User: An arginine in a loop of THEM4, an acyl-coenzyme A thioesterase from Nocardia, sits among hydrophobic residues. How does this minibinder meet it?

Target: MERDRDAAPLPLGDLLAEGPFPPHHPGCFGCGPANPASPRIAFERRGDTVVGTFTMDERHQGAPGVAHGGIVAAALDEASGAILMPLRTSAVTVKLDVTFSAPARLNRELAVTSVLRAREGRKYFIDTTLTDGDTVIATGRAIFVEVPPEHFHRLGATPGELSSIGI

Starting binder: MSLRERIRAMLQHNAQGKWDLEQGARLIREGKSELARRLARRIARIYYYEVNPGDEELDEELFERYVRLILEAFEEEARAR

A model of the two together, with the target as the first chain:
């Protein structure tokens, strides 16, 4: 059963404060300041919503003047994961359903919002909306599954990589 | 290096650690000790496996030392205004 996009978001609690929070990893494709391919989405908490802002350029081009649909999907995935920062939890994407509604123009400041719709055990159900001003560019429906930090060691993570920003 | 020194280093090592320290200190200053403890336990699980990547199960006594030391750091930061 699909979640109602008009339902009120679940509360994110009081663990972490309002306002900006750091990138989850410097090498991240979505938010990382050390990844040259990253649109470097800057996230902040606004109540029970997380908002990311960013501008894409010719590095992210699909058709002339517009972003590739894949980087749009990556922005929605990144914003979906960003909801986990106020919850301070580790999770991985298991499903991302994207609907594209309008072109994502290059060299414009875009905004992506994410809300937590439901939790079922270790599953987090997250909705995202990407906008250019008042225009909806794309929406996402994601399922993330909480994983313990030791999971990443079995995949070959090195010391320092589990603390979110490994240098 | 002692575990206390390692914990302090990890909280100073990168932007995420510094952010966690600031948030923990904020919770302490606001009198939200239960939330500060919950935050400390989440961080402790990460740091435990950073230092002990081969463990199949948490050593509960050692894990609780991580939690206490992180809370100590939060309290010290909260007082350092």
């Amino acid at each position: 059963m699909e979640r109602d996009r008009d339902a009120a978001p679940l509360p994110l609690g009081d663990l972490l404060a309002e306002g900006p929070f750091p990138p989850h990893h410097p090498g991240c494709f979505g938010c990382g300041p050390a990844n040259p391919a990253s649109p470097r989405i800057a996230f902040e908490r606004r109540g029970d919503t997380v908002v990311g802002t960013f501008t894409m350029d010719e590095r992210h081009q699909g058709a002339p003047g517009v972003a590739h649909g894949g980087i749009v999907a990556a922005a929605l995935d990144e914003a979906s994961g960003a909801i986990l920062m106020p919850l301070r939890t580790s999770a991985v994407t298991v499903k991302l359903d994207v609907t594209f509604s309008a072109p994502a123009r290059l060299n414009r400041e875009l905004a992506v919002t994410s809300v937590l719709r439901a939790r079922e055990g270790r599953k987090y159900f997250i909705d995202t909306t990407l906008t250019d001003g008042d225009t909806v560019i794309a929406t996402g429906r994601a399922i993330f599954v909480e994983v313990p930090p030791e999971h990443f060691h079995r995949l070959g993570a090195t010391p320092g990589e589990l603390s979110s920003i490994g240098i | 290096m002692s575990l206390r020194e390692r914990i302090r280093a990890m909280l100073q090592h990168n932007a995420q650690g510094k952010w966690d320290l600031e948030q923990g200190a904020r919770l302490i200053r606001e009198g939200k000790s239960e939330l500060a403890r919950r935050l400390a336990r989440r961080i402790a699980r990460i740091y435990y496996y950073e230092v002990n990547p081969g463990d199949e199960e948490l050593d509960e006594e050692l894990f609780e030392r991580y939690v206490r030391l992180i809370l100590e750091a939060f309290e010290e930061e909260a007082r350092a205004r």

Expert: Every structure and binding effect here is computed, not measured. The binder's second helix pairs Asp20 with that arginine, target Arg88, and lies along target Leu16, Phe21, Pro22 and Met85. Its third helix reaches target Pro149 and Glu150.

User: If Asn14Ser/Ala15Gly were the only difference from this parent sequence, would predicted binding remain the same?

Expert: Yes, roughly. Binder loop residue 14 trades target Ile165 for Ser164, while residue 15 still only grazes target Pro22. Neither substitution is kept.

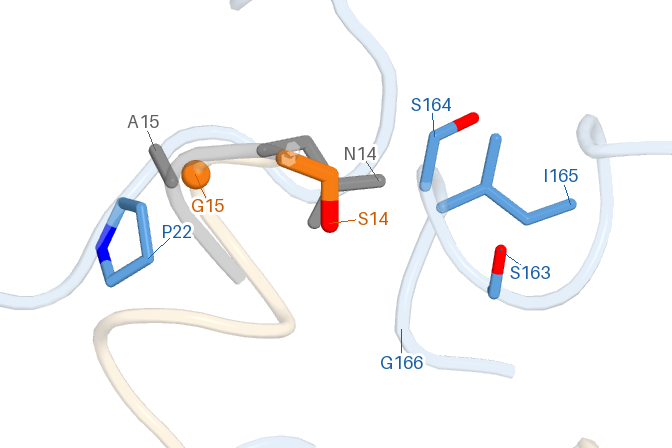
Asn14Ser/Ala15Gly near target Pro22, Ser164 and Ile165, with old side chains gray, new ones orange and target residues blue. Throughout, dashed lines are the polar contacts of just the one model drawn; a bond that most other predictions lack is treated as absent in the text.

User: Is the Asp20Glu/Tyr49Lys candidate predicted to bind more strongly?

Expert: No, more weakly. The parent's Asp20 forms a salt bridge with target Arg88, and its Tyr49 rests against target Glu150. The candidate cannot be placed reliably, so the cause is unclear.

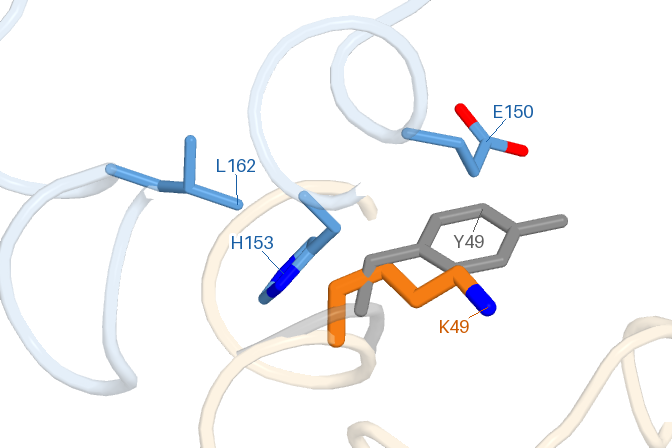
Tyr49Lys with target Glu150, His153 and Leu162.

User: What does Gln16Leu/Leu27Tyr do to modelled binding?

Expert: It impairs it. In the parent's second helix, Gln16 touches target Met85 and Leu27 skims target Asp14 and Leu15. This pose is also uncertain, leaving no contacts to explain the loss.

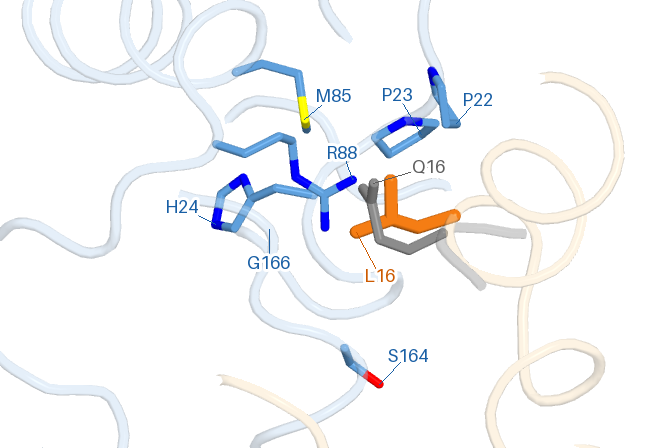
Gln16Leu with target Pro22, Met85 and Arg88.

User: Is Gln16Trp/Arg42Lys a predicted gain, loss or neutral change?

Expert: A large gain, giving a new parent sequence. Where glutamine met only target Met85, tryptophan also reaches Leu16, Phe21, Pro22, Arg88, Ile165 and Gly166, and hydrogen-bonds to the Pro23 backbone. In the binder's third helix, Lys42 shifts a backbone hydrogen bond from target Arg88 to Leu87. The indole plausibly fills a largely nonpolar pocket, though either substitution may contribute.

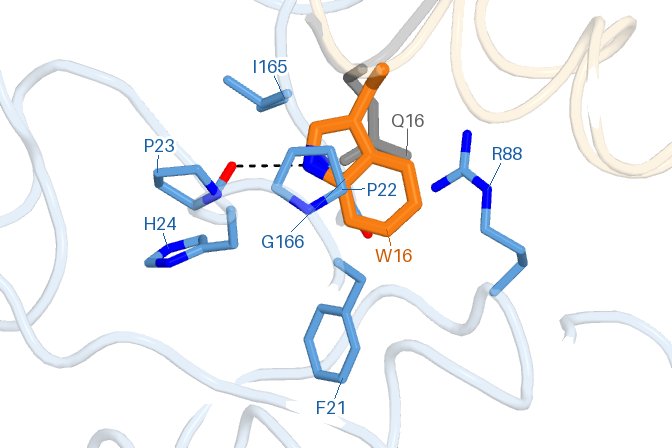
Gln16Trp amid target Phe21, Pro22, Pro23, Arg88 and Ile165.

User: Does Trp16Glu/Arg45Leu retain, exceed or fall short of the parent's predicted binding?

Expert: It falls far short. Glutamate forms a salt bridge with target Arg88 but abandons the rest of the pocket. Binder Leu45 keeps target Pro149 but loses arginine's pairing with Glu150. Both losses probably matter.

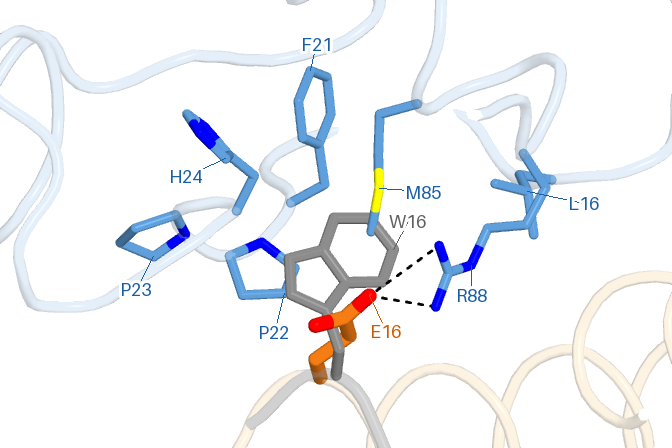
Trp16Glu with target Phe21, Pro22, Met85 and Arg88.

User: With Trp19Phe/Asp20Trp, would modelled binding stay the same?

Expert: No, it would decrease. Binder Phe19 preserves contact with target Leu16, Phe21 and Pro22. Binder Trp20 leans against target Arg88 without aspartate's salt bridge, and binder Trp16 loses touch with that arginine. The missing charge pair is a likely cause.

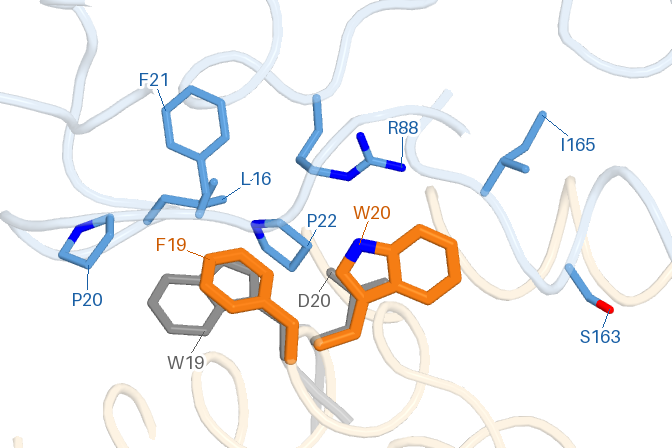
Trp19Phe/Asp20Trp with target Leu16, Phe21, Pro22 and Arg88.

User: Is Trp19Tyr/Arg38Glu a stronger binder in the predictions?

Expert: Yes, and it becomes the parent sequence. Tyrosine covers target Leu16, Phe21 and Pro22 as tryptophan did. In the binder's third helix, Glu38 settles against target Leu15, which arginine only brushed. These small differences do not clearly explain the gain.

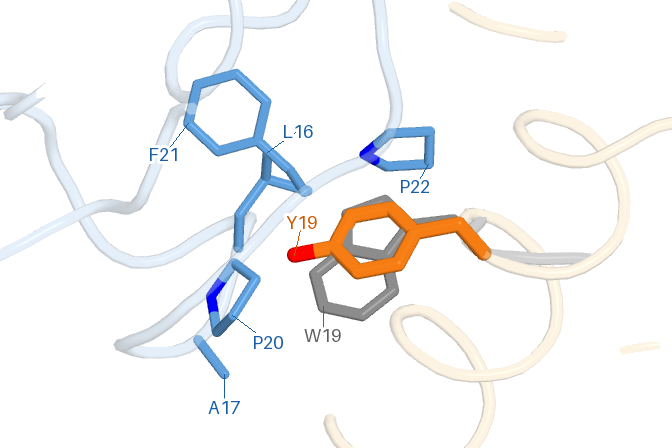
Trp19Tyr beside target Leu16, Phe21 and Pro22.

User: How does Leu27Ala/Glu50Asp affect computed binding?

Expert: It impairs it. Binder Ala27 loses leucine's faint contact with target Asp14 and Leu15. Binder Glu50 engaged target Gly160, whereas Asp50 hydrogen-bonds to His153 and the backbone from Gly160 to Ser163. The contacts do not explain the decline, although new hydrogen bonds must repay the cost of displacing water.

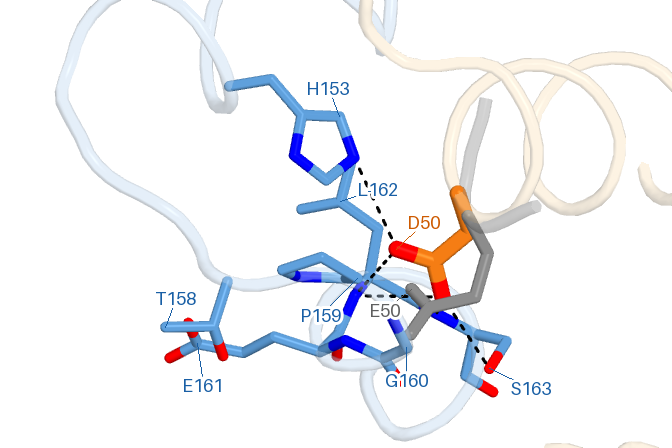
Glu50Asp with target His153 and the Gly160 to Ser163 loop.

User: How would you label Trp16Phe/Gln23Val: gain, loss or neutral?

Expert: A large predicted loss. Phenylalanine keeps only target Pro22 and Met85, and has no ring NH to offer the Pro23 backbone. Binder Val23 gives up glutamine's contact with target Leu16 and its hydrogen bond to the Ala17 backbone. Reduced reach and lost hydrogen bonds probably both contribute.

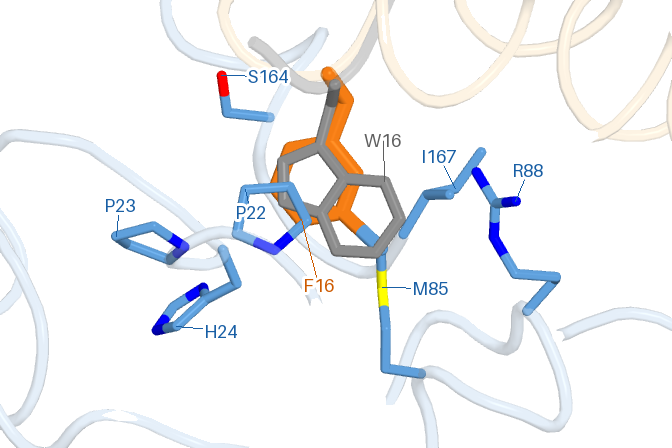
Trp16Phe with target Pro22, Pro23, Met85 and Arg88.

User: Does Leu35Met/Lys42His match, exceed or fall short of the parent's modelled binding?

Expert: It falls short. In the third helix, Met35 adds target Asp14 to leucine's contact with Leu15. Binder His42 hydrogen-bonds to the backbone of target Arg88 and Ile167, losing lysine's hold on Leu15 and Leu87. A long, charged side chain may fit better here.

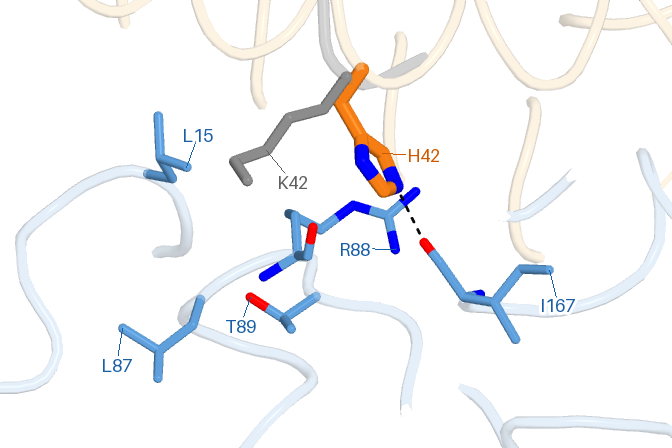
Lys42His with target Leu15, Leu87, Arg88 and Ile167.

User: If Tyr19Val/Lys42Leu were the only difference, would predicted binding hold steady?

Expert: No, it would drop. Valine keeps target Pro22 but misses Leu16 and Phe21, which every aromatic tried here reaches. Binder Leu42 cannot make lysine's hydrogen bond to the target Leu87 backbone. A new salt bridge between binder Lys32 and target Asp14 apparently fails to compensate.

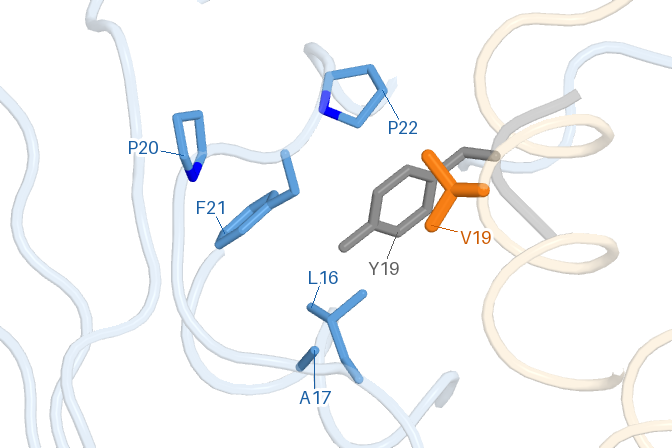
Tyr19Val beside target Leu16, Phe21 and Pro22.

User: Should Leu27Met/Glu38Gln bind more strongly?

Expert: No, it is predicted to be weaker. Binder Met27 gains firmer contact with target Leu15 while Gln38 pulls away from it. Binder Arg26 also loses its hydrogen bonds to the target Asp14 and Leu15 backbone, suggesting that this edge loosens.

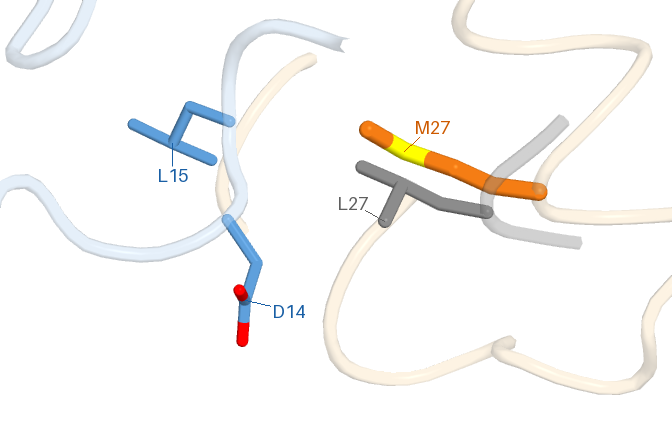
Leu27Met beside target Asp14 and Leu15.

User: Explain what Tyr49Gly/Gly54Asp does to predicted binding.

Expert: It enhances it, and both substitutions enter the parent sequence. Binder Gly49 largely surrenders tyrosine's contact with target Glu150 and a backbone hydrogen bond to His153. Binder Asp54, in the following loop, lightly touches target Arg154, which glycine did not, and the backbones of binder Pro53 and Asp55 now hydrogen-bond to that arginine. Removing bulk and adding negative charge may let the loop settle, even as binder Lys42 loses its bond to target Leu87.

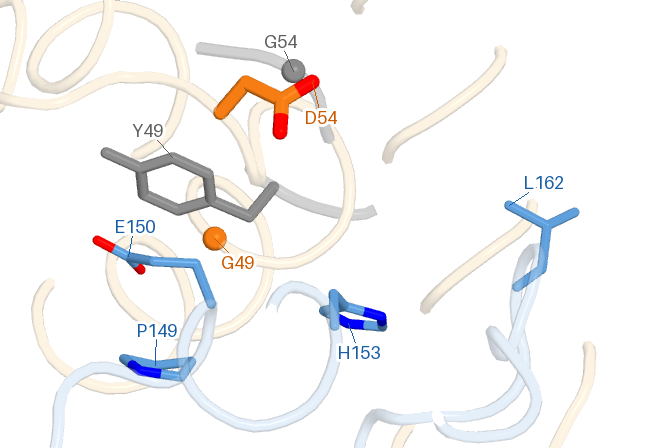
Tyr49Gly/Gly54Asp with target Pro149, Glu150 and His153.

User: Is Trp16Leu/Arg26His a gain, a loss or neutral?

Expert: A modelled loss. Leucine touches target Pro22, Met85 and Ile167, but loses tryptophan's wider reach and backbone hydrogen bonds. Binder His26 leaves the target, whereas arginine bonded to the Leu15 backbone and lay against Ala17. Both replacements seem too short.

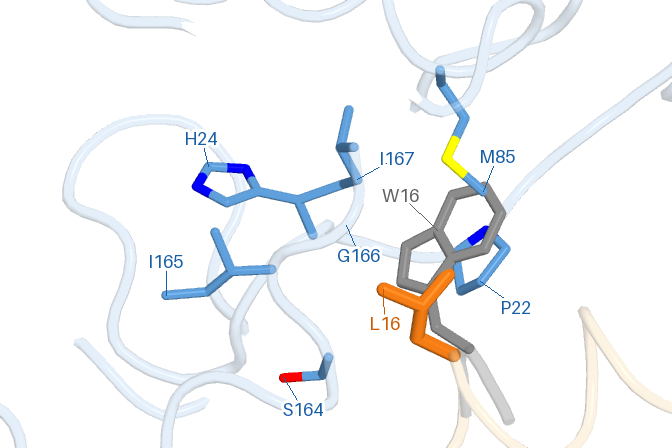
Trp16Leu with target Pro22, His24, Met85 and Ile167.

User: Does Met10Ile/Trp16Leu retain, exceed or fall short of the parent's computed binding?

Expert: It falls short. In the binder's first helix, Ile10 only skims target Ile165, which methionine contacted firmly. Binder Leu16 keeps just target Met85. Every candidate that removes this tryptophan fares worse, suggesting it anchors the interface, though each carries another substitution.

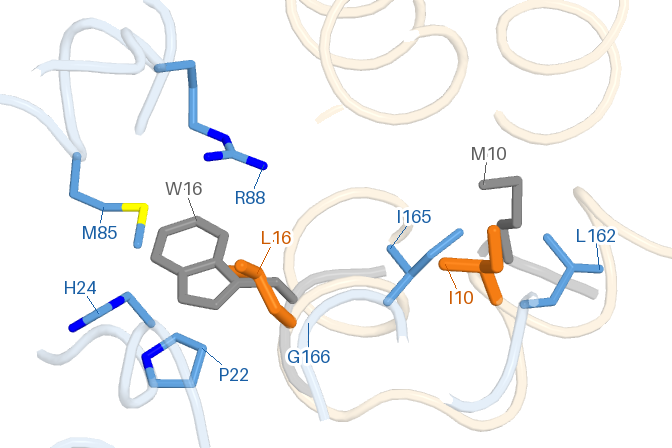
Met10Ile/Trp16Leu with target Pro22, Met85 and Ile165.

User: Which design comes out best, and what does this target want?

Expert: The best carries Gln16Trp/Trp19Tyr/Arg38Glu/Arg42Lys/Tyr49Gly/Gly54Asp. It is predicted to bind far better than the start, with a confidently modelled interface.

Final binder: MSLRERIRAMLQHNAWGKYDLEQGARLIREGKSELARELARKIARIYYGEVNPDDEELDEELFERYVRLILEAFEEEARAR

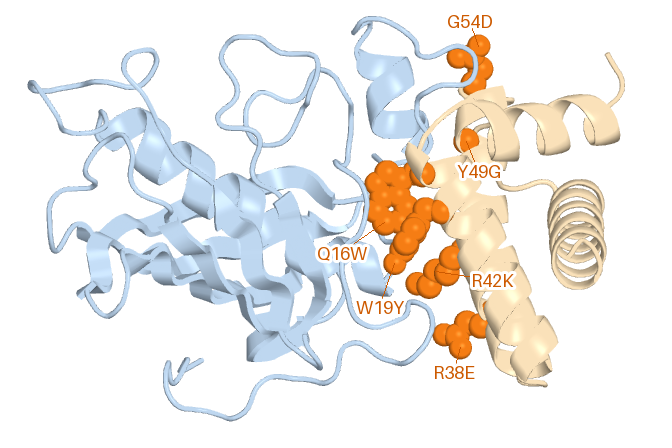
The whole final complex, target pale blue and binder pale orange, with side chains that differ from the start as orange spheres.

Expert: Substitutions came in pairs, so individual roles are inferred. The predictions chiefly favor tryptophan at binder position 16, filling the pocket around target Phe21, Pro22, Met85 and Arg88 while hydrogen-bonding to the backbone. They also favor an aromatic at binder 19, seen best with tyrosine, and binder Asp20 opposite target Arg88.

Around that core, they favor binder Gln23 and Arg26 reaching the target backbone, Glu38 against target Leu15, Lys42 beside target Arg88, and Arg45 paired with target Glu150. Binder Gly49 with Asp54 suits the region near target Arg154. They disfavor smaller residues at binder 16, valine at 19, histidine or leucine at 42, and trading salt bridges for hydrophobic contact.